Researcher: The target is a sporulation protein from a Lachnospiraceae bacterium: MKRKPISYVSEHFNLPQDIINGACIVTSYGNRYVYIENYKGIMEYTDDFIRIQGKNCKVLIKGKSLSIYYYGDNDMRVDGKIESVNYTI

The starting nanobody, numbered sequentially along its chain: QVQLVESGGGSVQAGGSLRLSCAASGKTSLIRIMGWFRQAPGKEREGVAALRTSSGSTYYADSVKGRFTVSLDNAKNTVYLQMNSLKPEDTALYYCAAGLLFLSEDEIFEEYNYWGQGTQVTVSA

Predicted structure:
Amino acid sequence: MKRKPISYVSEHFNLPQDIINGACIVTSYGNRYVYIENYKGIMEYTDDFIRIQGKNCKVLIKGKSLSIYYYGDNDMRVDGKIESVNYTI
Amino acid sequence: QVQLVESGGGSVQAGGSLRLSCAASGKTSLIRIMGWFRQAPGKEREGVAALRTSSGSTYYADSVKGRFTVSLDNAKNTVYLQMNSLKPEDTALYYCAAGLLFLSEDEIFEEYNYWGQGTQVTVSA
């Protein structure tokens, strides 16, 4: 199932949707690294935090010695001592 | 976190050519799109050309298609606008801009985050 027109989600699926409507997916592997998918881009990045802009949300990763292992068009990997992953509005 | 500096503006006769440069510095790995915009006196700023940094895909306003070419030198973090067959209506202040967000083709000239100071291009008849 691919991404759909805006009205599609509320009428046809009550589900996961993977990634319905461009929601960010955050997959944590312990506190050592995090995969983030379906973002629009990184707005700000330091050794202590990374602020990611998604379509409908913002994700803030806080930690120490954070680094971006790779930054792809639709997915990225963040390494470091991950202390928190927060959605902000 | 990104600074942009344009150069290469100047005066030229109609039919001539100019090449604008835009050097990016700072956290340039976060840039997802580079764009050129222009604003003539009394007019709204308009998009001219854009280039996606990951794929190299380029986009042009209809008024410059076939005459202008945008390109990127990754080693120098510098984007160029080669302007050929210049016309008096190309006279404007030209701005380089960088976007941190993925933009769909329909939005390719919207929501840029960092802007240069502008460089003047004047095309005389």
């Amino acid at each position: 199932m691919k991404r759909k027109p805006i009205s599609y989600v509320s009428e046809h699926f009550n589900l996961p949707q993977d990634i319905i409507n461009g929601a960010c997916i955050v997959t944590s592997y312990g506190n050592r690294y995090v995969y983030i998918e379906n973002y629009k881009g990184i707005m700000e990045y330091t050794d202590d935090f990374i602020r990611i802009q998604g379509k409908n949300c913002k994700v803030l990763i806080k930690g120490k010695s954070l680094s971006i292992y790779y930054y792809g068009d639709n997915d990225m990997r963040v390494d470091g001592k991950i202390e928190s992953v927060n959605y902000t509005i | 976190q990104v600074q942009l500096v344009e150069s290469g503006g100047g005066s030229v006769q109609a039919g001539g050519s100019l090449r604008l440069s835009c050097a990016a510095s700072g956290k340039t790995s976060l840039i997802r799109i580079m764009g050129w915009f222009r604003q003539a006196p009394g007019k709204e700023r308009e998009g001219v050309a854009a280039l996606r940094t990951s794929s190299g895909s380029t986009y042009y306003a209809d008024s410059v298609k076939g005459r202008f070419t945008v390109s990127l030198d990754n080693a120098k973090n510098t984007v160029y606008l080669q302007m050929n067959s210049l016309k008096p209506e190309d006279t404007a202040l030209y701005y380089c801009a960088a976007g941190l967000l993925f933009l769909s083709e329909d939005e390719i000239f919207e929501e840029y985050n960092y802007w240069g100071q502008g460089t003047q291009v004047t095309v005389s008849a």

Modeller: All structures and binding changes here are computed predictions, not laboratory measurements.

Researcher: What happens with I31V in CDR1 and E111F in CDR3?

Modeller: The pair ranks worse, so the starting design remains the baseline. Neither I31 nor V31 steadily touches the target, and F111 loses the glancing contact E111 had with target K40. The pose shifts: binder L30 trades target I42 for I68, while binder K27 and R32 lose hydrogen bonds to the backbones of Y45 and K40, although R32 picks up Y71. Either mutation could be acting indirectly.

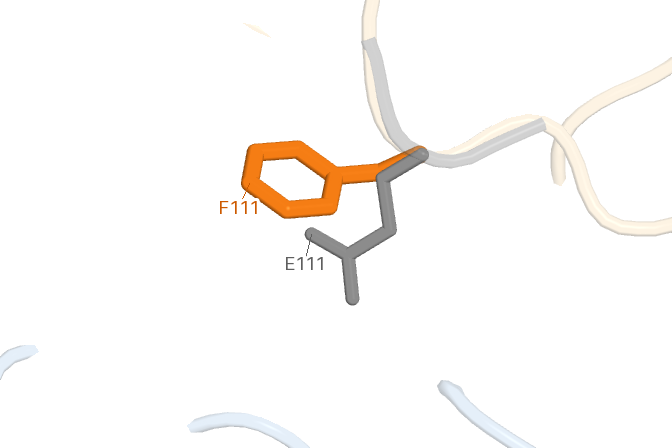
E111F, with the old binder overlaid on the new pose and no target residue close enough to draw; close-ups show old side chains gray, new ones orange and target residues blue. Dashes in these pictures mark polar contacts in a single prediction; the description keeps to bonds found in a majority of the models.

Researcher: And S29R with L30V, both in CDR1?

Modeller: Predicted affinity increases, and both mutations enter the baseline. S29 only grazed target Y71, whereas the longer R29 lies against target I68 and hydrogen-bonds to its backbone. V30 keeps leucine's contacts with target I42 and Y71 and adds Y45. Either change, or both, could explain the gain.

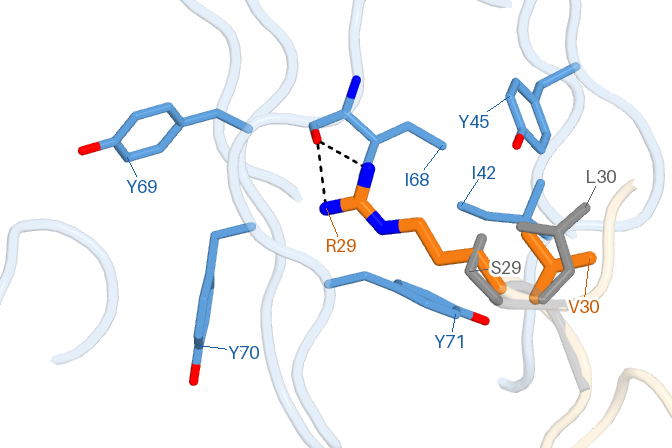
S29R and L30V beside target I42, Y45 and I68 through Y71.

Researcher: Next, V30I in CDR1 with L101N in CDR3?

Modeller: That ranks far worse and is dropped. The variant has no reliable pose, so its contacts are unknown. In the baseline, L101 rests against target K40, G41, M43 and Q53. A shorter, polar asparagine may replace that packing poorly, but this round cannot separate the two mutations.

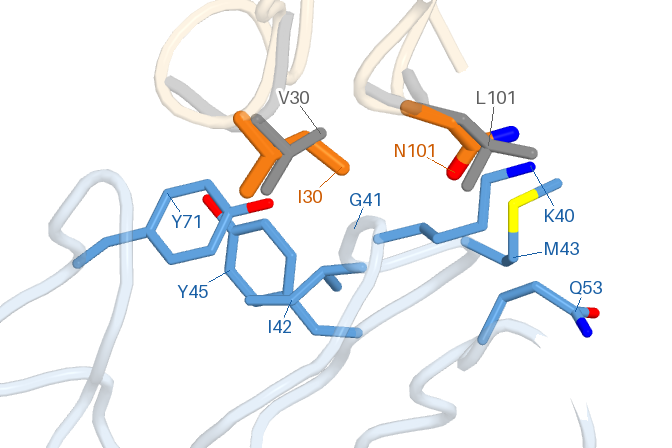
V30I and L101N overlaid on the earlier pose, near target K40 through M43, Y45, Q53 and Y71.

Researcher: What about R32K in CDR1 with L101R?

Modeller: The calculation strongly disfavors them and finds no convincing arrangement. Binder R32 had a salt bridge to target D73 and hydrogen bonds to the backbones of K40 and D73, a network lysine may struggle to reproduce. Arginine at 101 would also bring positive charge near target K40. The baseline stands.

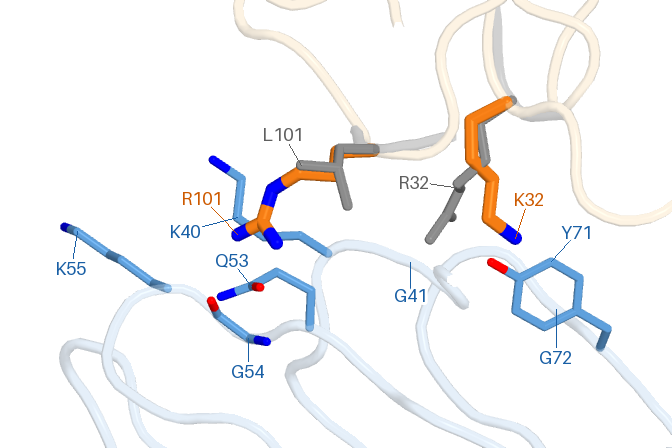
R32K and L101R overlaid on the earlier pose, near target K40, G41, Q53, K55 and Y71.

Researcher: How does V30I fare alone?

Modeller: It is predicted to boost binding and joins the baseline. I30 touches the same target residues as valine: I42, Y45 and Y71. Its extra carbon probably fills that hydrophobic patch more fully. This also points to L101N as the likely problem in their earlier pairing.

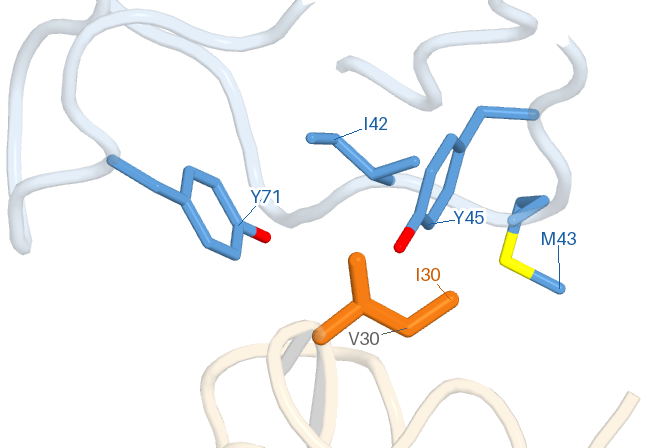
V30I beside target I42, M43, Y45 and Y71.

Researcher: Now R32K with N113G in CDR3?

Modeller: Predicted affinity decreases, and neither is kept. K32 contacts target Y39, Y71 and the G72 backbone, but gives up arginine's D73 salt bridge and backbone bonds to K40 and D73. Binder F102 now leans on D73, and G113 loses a marginal contact with target M43. The lost arginine network seems the likelier cause, though glycine may contribute.

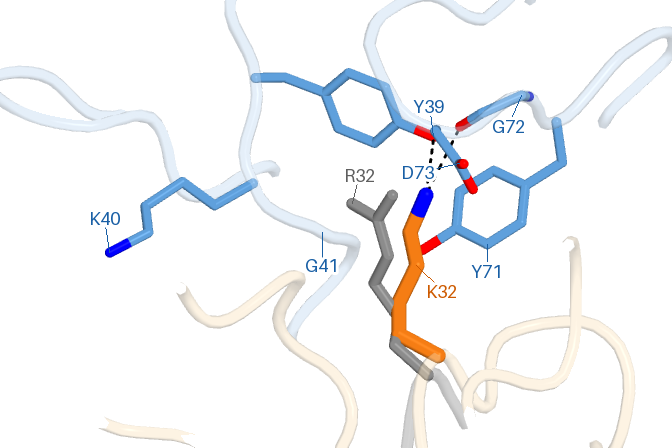
R32K beside target Y39 through G41 and Y71 through D73.

Researcher: What do I30L and the CDR3 mutation L100I do?

Modeller: Together they rank far worse, leaving the baseline unchanged. L30 retains target I42 and Y45 but loses Y71. I100 sits against target M43 just as leucine did, and binder F102 gains packing on K40. Both swaps preserve size and hydrophobicity, so branching probably matters at one or both positions.

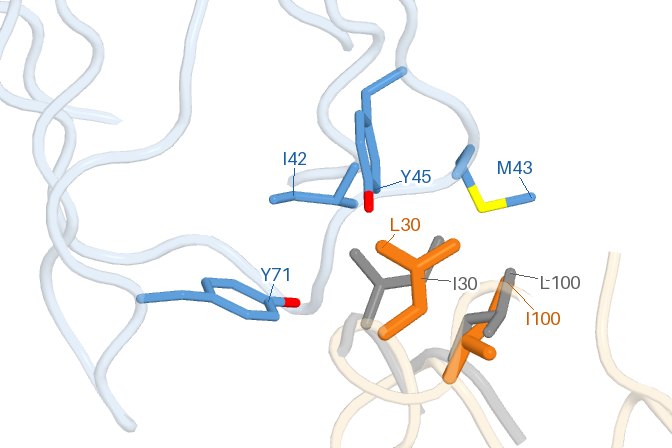
I30L and L100I beside target I42, M43, Y45 and Y71.

Researcher: And R29V with F102Q in CDR3?

Modeller: They are predicted to diminish binding sharply, with no dependable pose, and are discarded. In the baseline, R29 hydrogen-bonds to the backbones of target I68 and Y69, which valine's side chain cannot do. The backbone of binder F102 bonds to that of target K40. Glutamine could in principle retain this, so its role is unclear.

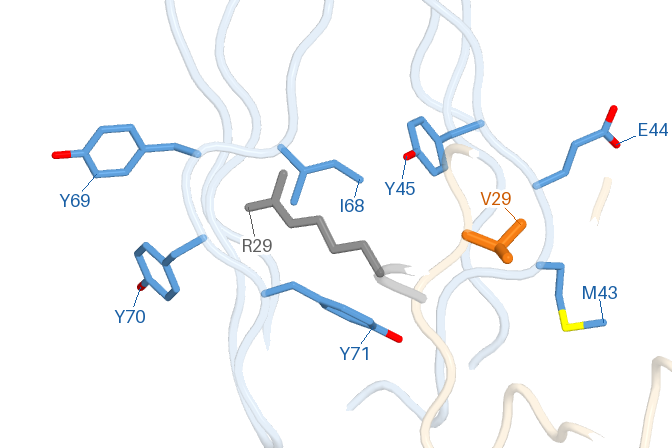
R29V overlaid on the earlier pose, near target M43 through Y45 and I68 through Y71.

Researcher: What about R32N?

Modeller: Predicted affinity decreases greatly, so arginine stays. N32 hydrogen-bonds to target Y71, but the interactions with K40 and D73 disappear, and binder L101 loses target G41. Short and neutral, asparagine apparently lacks both the reach and the charge this site favors.

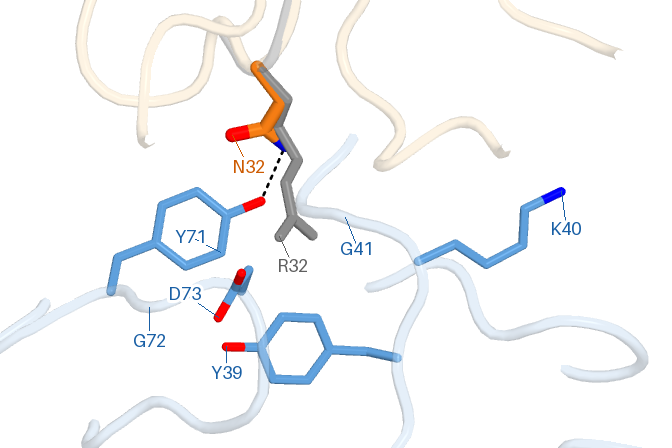
R32N beside target Y39 through G41 and Y71 through D73.

Researcher: How does F102V compare?

Modeller: It ranks worse and is set aside. The backbone hydrogen bond with target K40 survives, but binder R32 moves from the K40 backbone toward target Y71. The phenyl ring may shape CDR3 and so help position R32 indirectly.

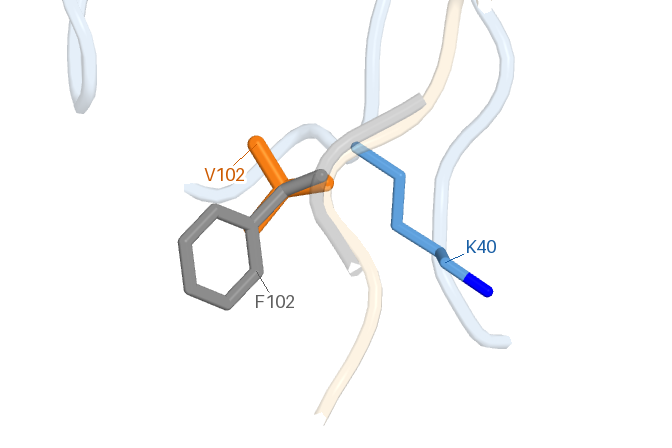
F102V beside target K40.

Researcher: And R29S?

Modeller: The calculation disfavors it, and R29 remains. Serine only brushes target Y45 and Y71, giving up the packing on I68 and the bonds to the I68 and Y69 backbones. This single reversion shows that arginine contributes in its own right, probably by reaching the backbone of that strand.

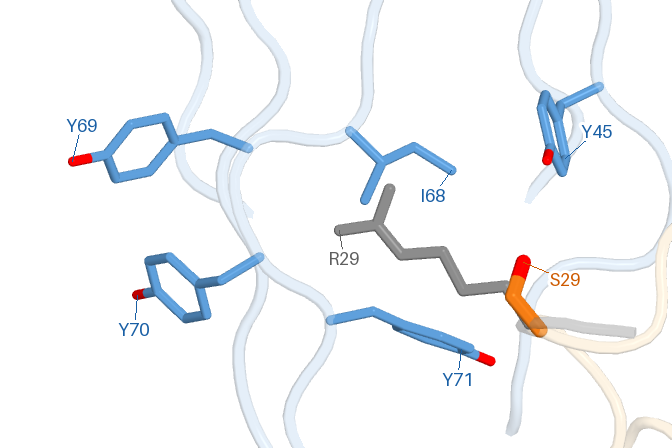
R29S beside target Y45 and I68 through Y71.

Researcher: What does L100Y do?

Modeller: It is predicted to diminish binding, so leucine stays. Tyrosine keeps target M43 and also reaches I42. The contacts do not explain the decline, but touching more of the target evidently need not mean fitting it better.

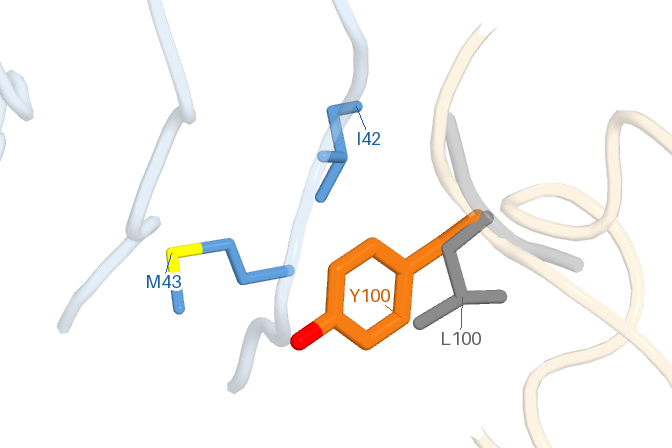
L100Y beside target I42 and M43.

Researcher: And L100W?

Modeller: This ranks far worse and is not adopted. Tryptophan also spans target I42 and M43, but binder L101 loses G41 and M43, and binder I30 loses Y71. The bulky ring seems to disturb the surrounding packing. Together with tyrosine, it suggests there is little room for an aromatic here.

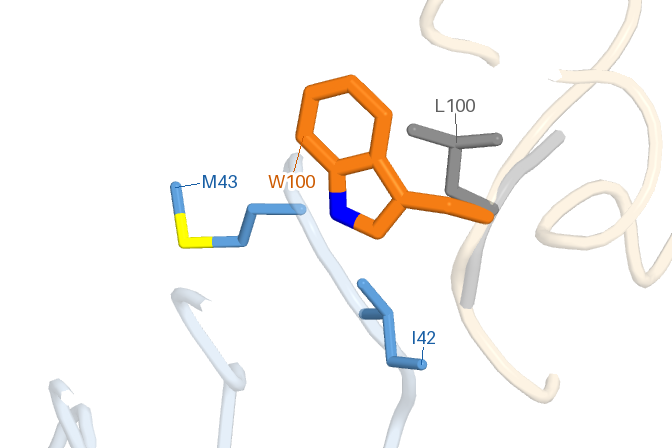
L100W beside target I42 and M43.

Researcher: How about R32W?

Modeller: Predicted affinity decreases steeply, no trustworthy pose emerges, and the baseline holds. Tryptophan has no charge to pair with target D73, and its rigid ring is unlikely to bridge the K40 and D73 backbones as arginine does.

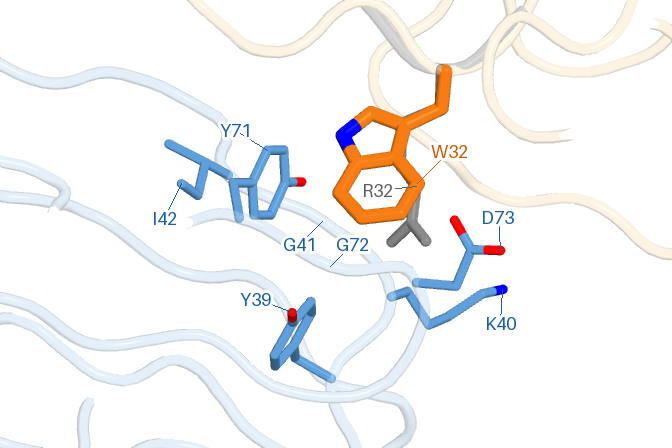
R32W overlaid on the earlier pose, near target Y39 through I42 and Y71 through D73.

Researcher: What happens with L101Q?

Modeller: It is heavily disfavored by the calculation and dropped, its placement left uncertain. Glutamine is close to leucine in size but polar. That suggests the patch formed by target K40, G41, M43 and Q53 prefers a nonpolar partner, consistent with the asparagine and arginine variants.

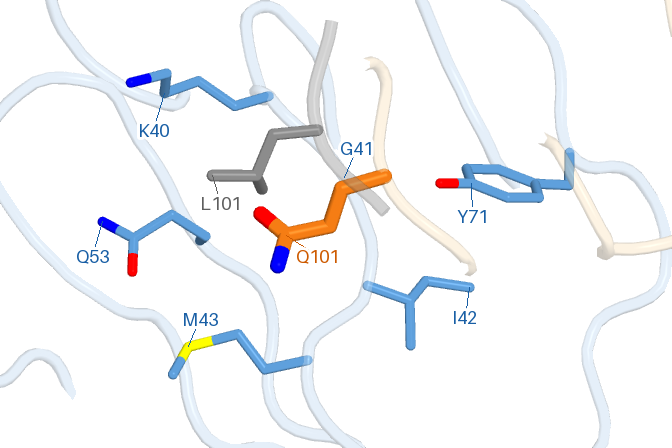
L101Q near target K40 through M43, Q53 and Y71.

Researcher: And R29V by itself?

Modeller: It ranks far worse, so R29 is retained. Valine makes no lasting target contact, abandoning I68 and Y69. Binder K27 also lets go of target Y45, and binder R32 stops packing on D73. New contacts from R32 to the target G72 backbone and from F102 to D73 do not compensate. R29 may therefore help anchor the rest of CDR1.

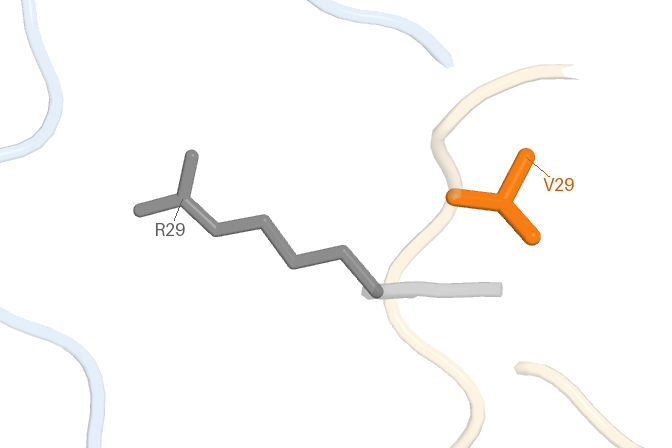
R29V, with the old binder overlaid on the new pose and no target residue close enough to draw.

Researcher: What about L101W with L103A, both in CDR3?

Modeller: The pair is predicted to diminish binding greatly, yields no credible pose and is not kept. Tryptophan may be too large for leucine's seat against target G41 and M43. Binder L103 had no consistent target contact but could support the loop, so the cause is unresolved.

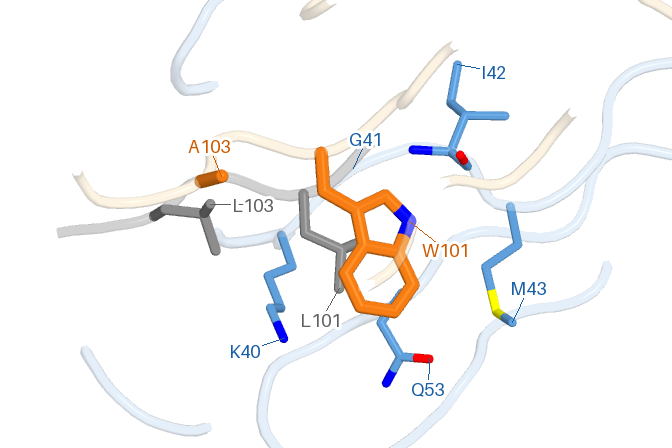
L101W and L103A overlaid on the earlier pose, near target K40 through M43 and Q53.

Researcher: Which design is best overall?

Modeller: The baseline from round five, which differs from the start by S29R and L30I. It ranks far better than the start, and its predicted interface is moderately confident.

Its sequence is: QVQLVESGGGSVQAGGSLRLSCAASGKTRIIRIMGWFRQAPGKEREGVAALRTSSGSTYYADSVKGRFTVSLDNAKNTVYLQMNSLKPEDTALYYCAAGLLFLSEDEIFEEYNYWGQGTQVTVSA

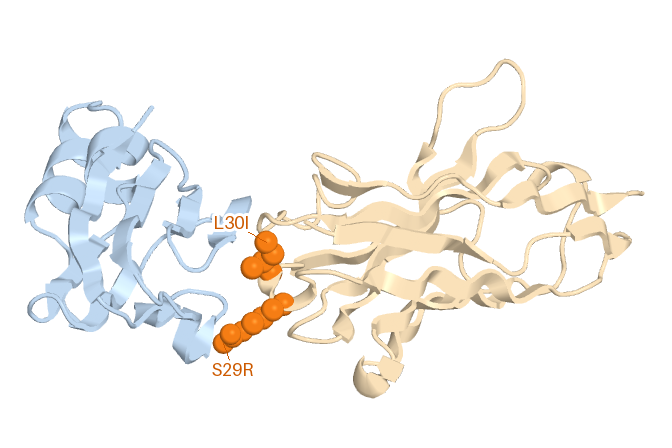
The final complex, with the target pale blue, the binder pale orange and side chains that differ from the start as orange spheres.

Researcher: What does this target want from a binder?

Modeller: The predictions favor long, hydrogen-bonding side chains that reach the target's backbone, combined with closely fitting aliphatic ones. In CDR1, that means arginine at 29 for target I68 and Y69, isoleucine at 30 for I42, Y45 and Y71, and arginine at 32 to link K40 with the acidic D73. Binder K27 and the CDR2 residue S54 add hydrogen bonds to target Y45 and D73, though neither is varied here.

In CDR3, they favor leucine at 100 against target M43, leucine at 101 against K40, G41, M43 and Q53, and phenylalanine at 102, whose backbone bonds to K40. They disfavor short side chains at 29, replacing R32, aromatics at 100 and polar residues at 101, and probably bulky ones there too. Even swapping leucine and isoleucine, or altering residues that scarcely meet the target, can lower predicted affinity.